Mutating a minibinder against glycine cleavage system H protein

The target was glycine cleavage system H protein: MNIPEDLRYTKDHEWVKLLDDGSTALAGITDFAQSELGDIVFVELKAPGTKLKAHEVFGTVEAVKTVADLFAPIAGELVGINEALDAAEVVNTDPYGEGWLVKIKVDDAKAVEELLDAASYRQLIGA

The starting binder was: SPLAKFSKEQQRRFQFLLVKRLLAKMRGEEGGGLSEEERAELERMAAQFSKSELAEIYEILRRRYPLPELEEVYERMIEELR

Predicted structure:
């Protein structure tokens, strides 16, 4: 189970990476989440410009056997979506790289530091 | 391709709504897995095609989403459109 040390995590199995500008974050689902969902057929995301509160639903993942809601890991504005998601299997094969979902302009970068680190997330999922 | 009357964005949206409905049918979900707005959107888009064009579109969808779990559903939908 891959849990990169340089990311932050949520209880909803989403990861966050604050980018070098200090105010934009990438977000996606974890390797654990994609393994539990199985084959992903498509991802639906709210449009750029959407303002999000923490834990607000910003999209859905449609897998063969189930549907899962995507919860905003942090408050902010959705400012980008990953156009590579037309090939949704990238979320299964590379959830932390090419399988990123959204860019969020974060309201408060300090909130990223309050999310779970890799050790805490690993403990949460029993890995 | 009958989808050529649609823009690439419209083709993508139409195919997503169709496959979403098919997956919900396979899972036995009530309401067909679409919201009222999504169902209305799908119906408006589908109304622009004849039955034979829709059958051809389901063949295109089957090739794009060749999921074993959907094969019986694809066959049934195509047969109903003849």
């Amino acid at each position: 189970m891959n849990i990169p040390e340089d990311l932050r995590y949520t209880k909803d199995h989403e990861w966050v990476k604050l980018l070098d500008d200090g105010s934009t974050a990438l977000a996606g689902i974890t390797d654990f989440a994609q393994s539990e969902l199985g084959d992903i057929v498509f991802v639906e995301l709210k449009a750029p410009g959407t303002k999000l509160k923490a834990h607000e639903v910003f999209g859905t993942v449609e897998a063969v056997k189930t549907v899962a809601d995507l919860f905003a890991p942090i408050a902010g504005e959705l400012v980008g979506i990953n156009e590579a998601l037309d090939a949704a299997e990238v979320v299964n094969t590379d959830p932390y790289g090419e399988g990123w979902l959204v860019k969020i302009k974060v309201d408060d970068a300090k909130a990223v530091e309050e999310l779970l680190d890799a050790a805490s997330y690993r403990q949460l999922i029993g890995a | 391709s009958p989808l050529a009357k649609f823009s690439k964005e419209q083709q993508r949206r139409f195919q997503f709504l169709l496959v979403k409905r098919l997956l919900a049918k396979m899972r036995g979900e009530e309401g067909g897995g679409l919201s009222e707005e999504e169902r209305a959107e799908l119906e408006r888009m589908a109304a622009q095609f004849s039955k034979s064009e829709l059958a051809e579109i389901y063949e295109i969808l089957r090739r794009r989403y060749p999921l074993p779990e959907l094969e019986e559903v694809y066959e049934r939908m195509i047969e109903e459109l003849r």

However plausible they seem, all structures and binding effects described here were computed, not measured.

Predicted binding to the target under the first mutation, K20N, was severely impaired. In the starting design, K20 on the binder's first helix lay against target F42 and formed a salt bridge with target E44. With asparagine there, the binder could not be placed reliably on the target. Lysine offers a hydrocarbon stem and a charged tip, and the short, neutral asparagine probably replaced neither.

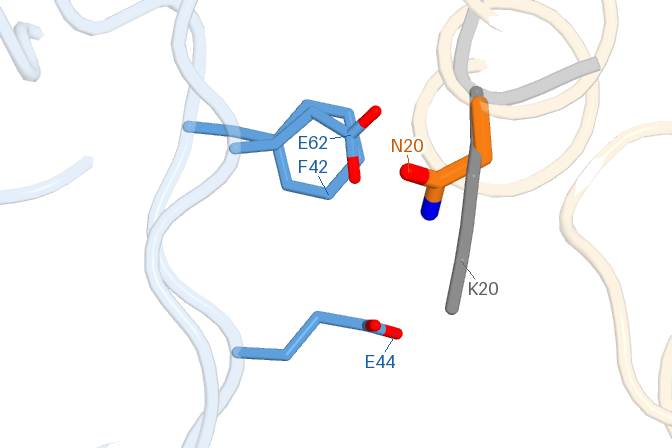
K20N is laid onto the earlier design's pose, with the old side chain in gray, the new one in orange, and target F42, E44 and E62 in blue. Each close-up shows one of several predicted models, with close polar atoms joined by dashes; the description keeps to bonds found in a majority of the models.

With R12Y, the binder was predicted to hold the target less firmly. R12, earlier on the same helix, had paired with target D86, whereas the tyrosine candidate had no dependable binding geometry. Losing the charge pair was a likely cause, and the starting design remained the running best.

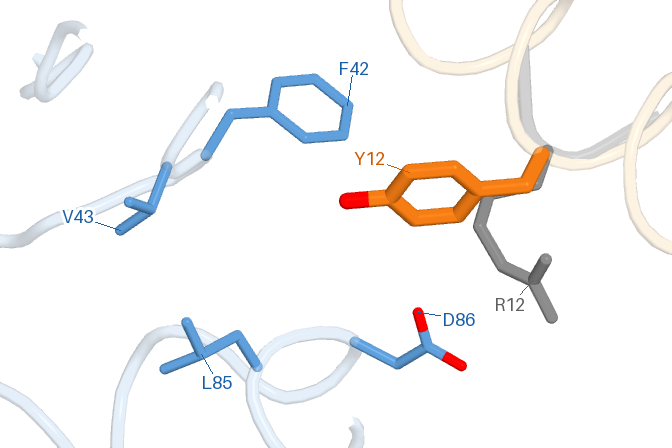
R12Y is shown with target F42, V43, L85 and D86.

For modelled binding, R12H/R27K was very harmful. Besides changing the partner of target D86, it replaced R27 on the first helix, which had made a salt bridge with target E62, hydrogen bonded to the backbone of target A63 and V64, and rested against target K65. No trustworthy complex emerged, and the damage could not be divided between the two mutations.

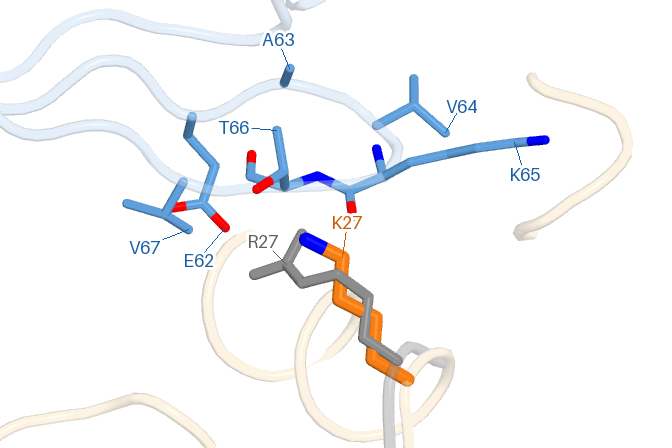
R27K is laid onto the earlier design's pose beside target residues E62 through V67.

Applied to the running best, F16K favored binding in the prediction. On the first helix, F16 had touched target F42, and the lysine kept that contact while also lying against target E44. A flexible, positive side chain plausibly suited this border between an aromatic and an acidic residue better than a rigid ring did, although it made no salt bridge at this stage. F16K was carried forward.

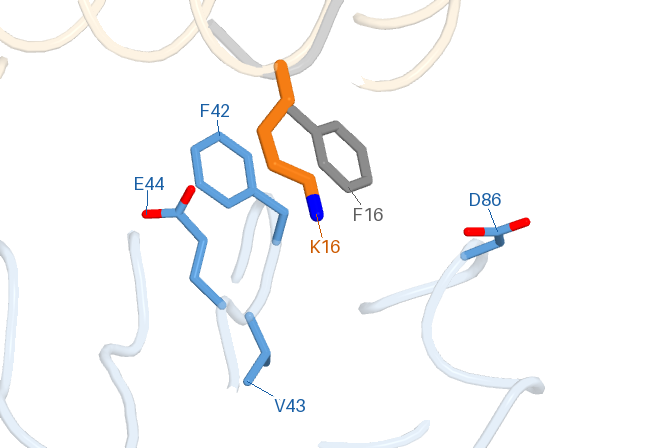
F16K is shown with target F42, V43, E44 and D86.

Against the target, the L67G candidate was predicted to perform worse than the running best. L67, in the binder loop before the fourth helix, had covered target V41 and V64, while glycine made no lasting contact. Removing the side chain probably left these valines less buried, and it may also have loosened the loop.

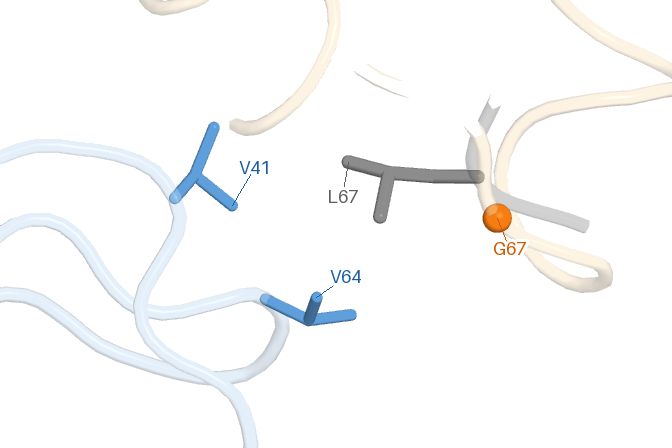
L67G is shown beside target V41 and V64.

For P66R/L67G, the computed verdict on binding was unfavorable. Binder P66 had made no stable contact, and arginine in its place formed a salt bridge with target E89, but G67 again gave up the valines. Elsewhere, binder R64 paired with target D86, binder Y65 and L70 met target F42 and V41 respectively, and binder L23 lost touch with target E62. The added contacts apparently did not make up for the missing leucine and altered loop.

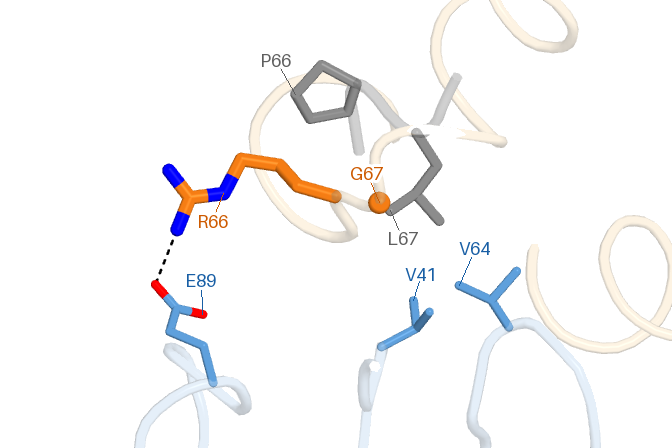
P66R/L67G is shown with target V41, V64 and E89.

Under L67Y, predicted binding to the target was improved. Tyrosine retained the leucine's contacts with target V41 and V64 and extended to target D39. A broad ring with a polar tip seemed well matched to a hydrophobic patch with an acidic edge. Other contacts shifted too: binder K16 took over from R13 in a salt bridge with target E44, binder L23 reached target V64, and binder Y65 reached target F42. L67Y joined F16K in the running best.

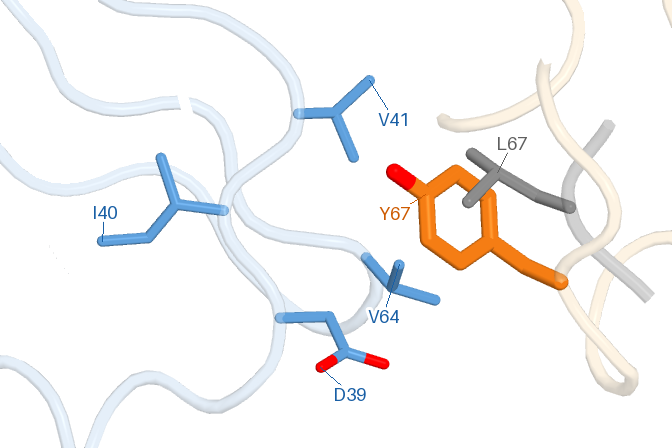
L67Y is shown among target D39, I40, V41 and V64.

With R27K alone, the modelled binder held the target less firmly. Lysine still touched target K65 and hydrogen bonded to the backbone of target V64, but it lost the arginine's links to target E62, A63 and T66. The charge was unchanged, so the difference probably lay in arginine's flat guanidinium group, which reaches farther and donates hydrogen bonds in several directions. A new salt bridge between binder R64 and target E89 did not rescue the candidate.

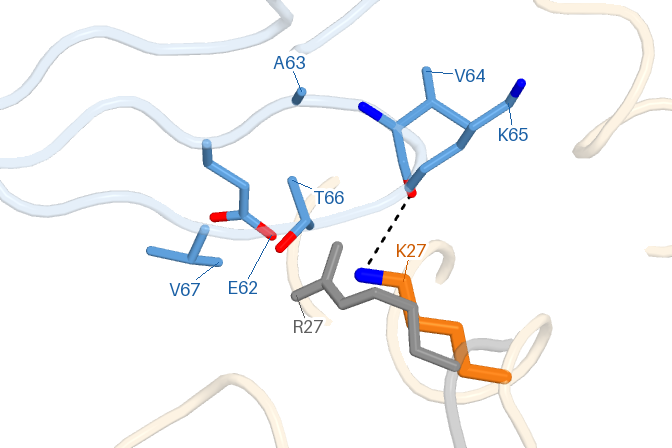
R27K is shown along target residues E62 through V67.

For predicted binding, R27H was strongly detrimental. Like lysine, histidine kept only the backbone hydrogen bond to target V64 and the contact with target K65, so the contacts alone did not explain its larger penalty. Histidine is shorter and mostly uncharged at neutral pH, and it may have forfeited even a distant attraction to target E62.

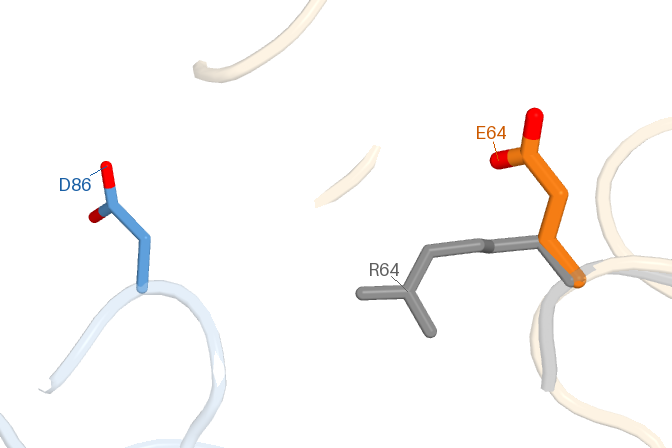
R64E is shown with target D86.

Applied to the running best, the double mutation Q15R/R64E, which was tried before R27H and directly after R27K, was about neutral for computed binding. Neither position 15 on the binder's first helix nor position 64 on its third touched the target consistently, before or after mutation. The result fitted residues lying outside the interface, and neither mutation was kept.

Against the target, the next candidate, Y67E, also tried before R27H, performed worse than the running best in the prediction. Glutamate still reached target V41 and V64, but it placed a negative charge near target D39. Binder K16 also lost its hold on target E44, which paired with binder R13 again, and binder L23 slipped off target V64. Charge repulsion and poorer cover for the valines were both reasonable explanations.

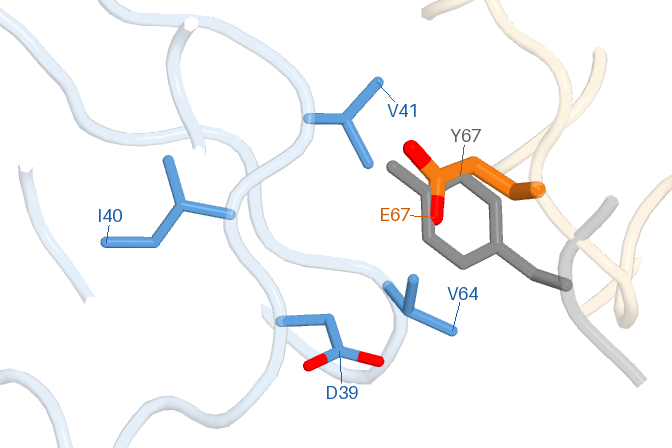
Y67E is shown among target D39, I40, V41 and V64.

R27H, which came at this point in the order of candidates, was thus judged against the F16K/L67Y design, and its much weaker predicted binding left that design as the running best.

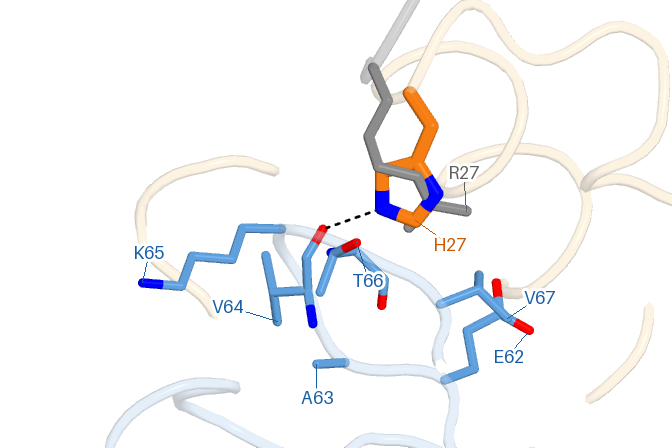
R27H is shown along target residues E62 through V67.

For R27N/E69L, the predicted binding verdict was highly unfavorable. Binder R27 had engaged the target from E62 through T66, and E69 on the fourth helix had leaned on target V64. After mutation, the binder's placement was uncertain. A short, neutral asparagine would be expected to struggle where lysine and histidine had fallen short, but a contribution from E69L could not be excluded.

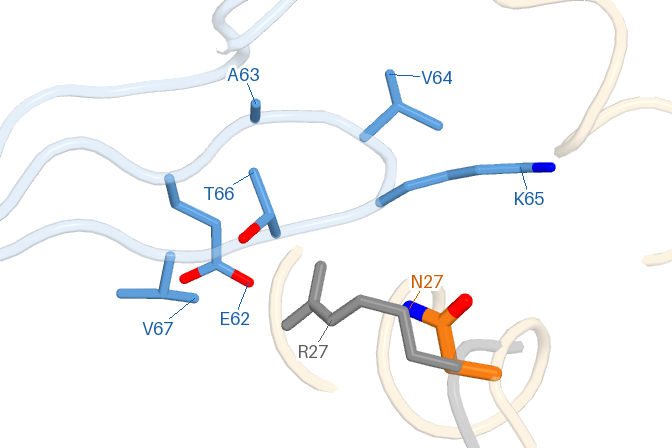
R27N is shown along target residues E62 through V67.

Modelled binding under K20Y/E69I was greatly impaired. Binder K20 had spanned target F42 and E44, binder E69 had touched target V64, and the candidate gave no reliable arrangement from which to read new contacts. Tyrosine, like the earlier asparagine, could not form a salt bridge with target E44. That suggested a need for lysine at position 20, though E69I was never tested alone.

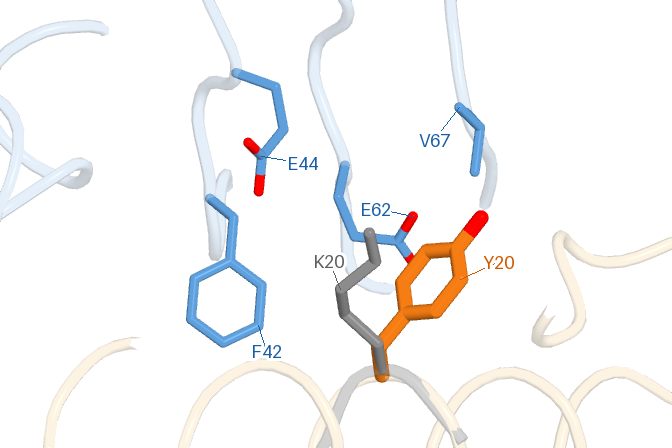
K20Y is shown with target F42, E44, E62 and V67.

With L23Q, the binder was expected to hold the target far less firmly. L23 on the first helix had nestled against target V41, E62 and V64, and the glutamine candidate found no well-defined position. Glutamine is similar in size to leucine, so the likely trouble was polarity: burying an amide against valines strips away its water without offering hydrogen bonds in return.

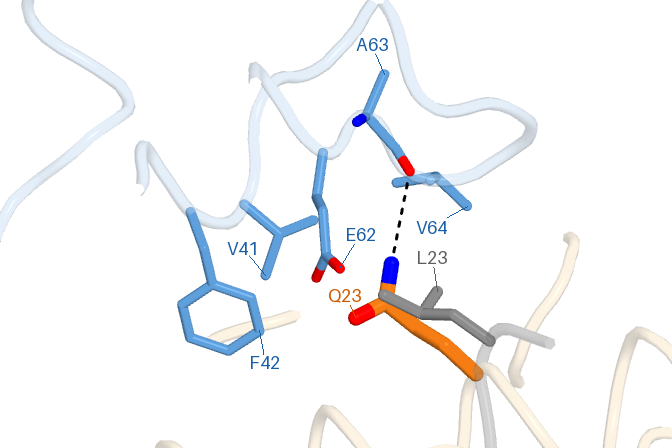
L23Q is shown among target V41, F42, E62, A63 and V64.

For computed binding to the target, V19Y was very damaging. V19, a helical turn from binder L23, had sat against target F42, and with tyrosine the complex could no longer be modelled with confidence. There was probably too little room for a large ring where the helix approached the target's strand.

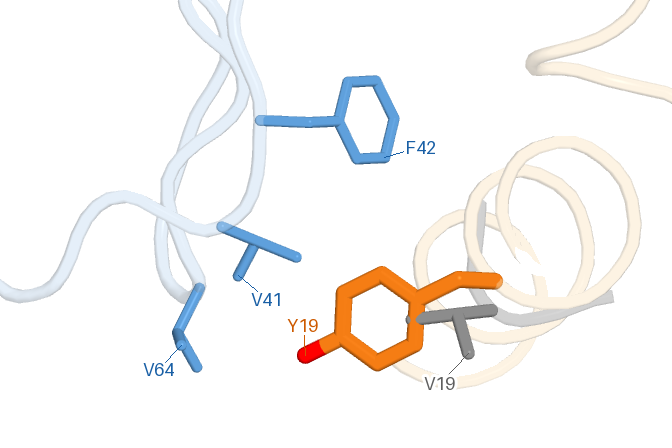
V19Y is shown beside target V41, F42 and V64.

Applied to the running best, S52E/R64E was predicted to favor binding. Both positions lay on the binder's third helix, and neither made persistent contact with the target before or after, so the contacts did not explain the gain. An effect on the helix or on overall charge was possible. R64E had appeared earlier only alongside Q15R, so neither mutation could be credited separately, and both were carried forward.

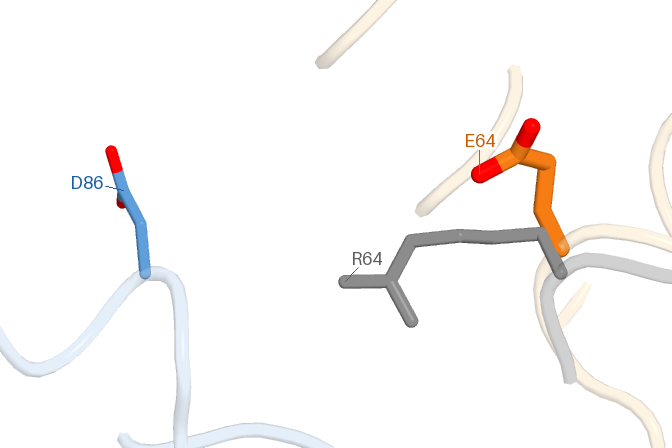
R64E is shown with target D86.

Against the target, the V19L candidate was computed to perform worse than the running best. Leucine kept the valine's contact with target F42 and added target V41, but binder Y65 lost its own contact with F42. Together with V19Y, this suggested a tight space in which even modest extra bulk disturbed the neighbors.

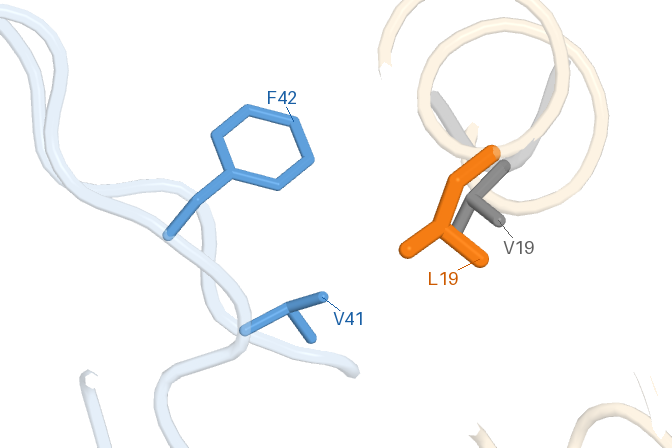
V19L is shown beside target V41 and F42.

For K16W, the modelled verdict on binding was strongly unfavorable. Tryptophan still lay against target F42 and E44, but the lysine's salt bridge to E44 was gone, and binder K20 no longer touched target F42. The bulky ring may have crowded that neighbor as well as removing a useful charge. This agreed with the earlier preference for lysine over phenylalanine here.

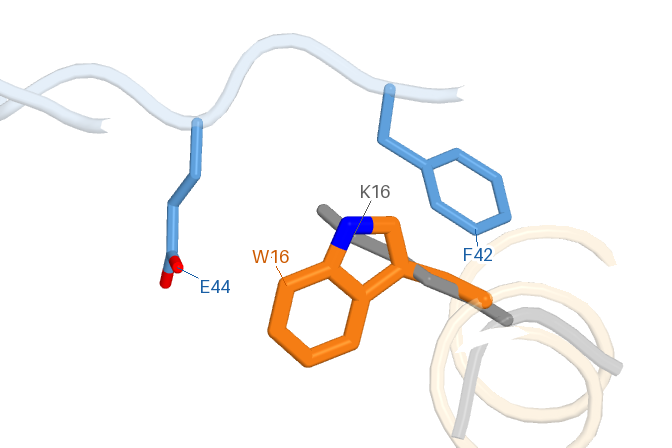
K16W is shown beside target F42 and E44.

The best design overall carried F16K/S52E/R64E/L67Y and was predicted to bind far better than the start, with a confidently modelled interface. Its sequence was: SPLAKFSKEQQRRFQKLLVKRLLAKMRGEEGGGLSEEERAELERMAAQFSKEELAEIYEILRREYPYPELEEVYERMIEELR

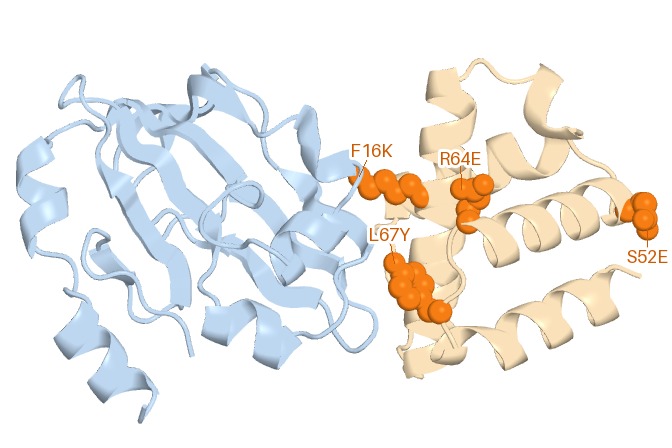
The whole final complex is shown with the target in pale blue, the binder in pale orange, and the side chains that differ from the start as orange spheres.

Taken together, the predictions favored a binder that covered the target's hydrophobic V41, F42 and V64 while presenting positive side chains to its E44 and E62. The binder's first helix carried most of this interface. It did best with lysines at 16 and 20 to span target F42 and E44, a compact valine at 19, a hydrophobic leucine at 23, and an arginine at 27 to engage both target E62 and the adjacent backbone. In the binder loop, tyrosine at 67 was the best residue tried for covering the valines and reaching target D39. Binder M26, Y65 and E69 completed the cover, though their individual preferences were not established. The glutamates at binder positions 52 and 64 helped as a pair, for reasons that remained unclear.

The predictions argued against aromatic rings at binder position 16, extra bulk at 19, loss of the lysine at 20, a polar amide at 23, and glycine or a negative charge at 67. They also disfavored every replacement tried for the arginine at 27, even lysine. New salt bridges at the margins did not compensate for weakening these central contacts.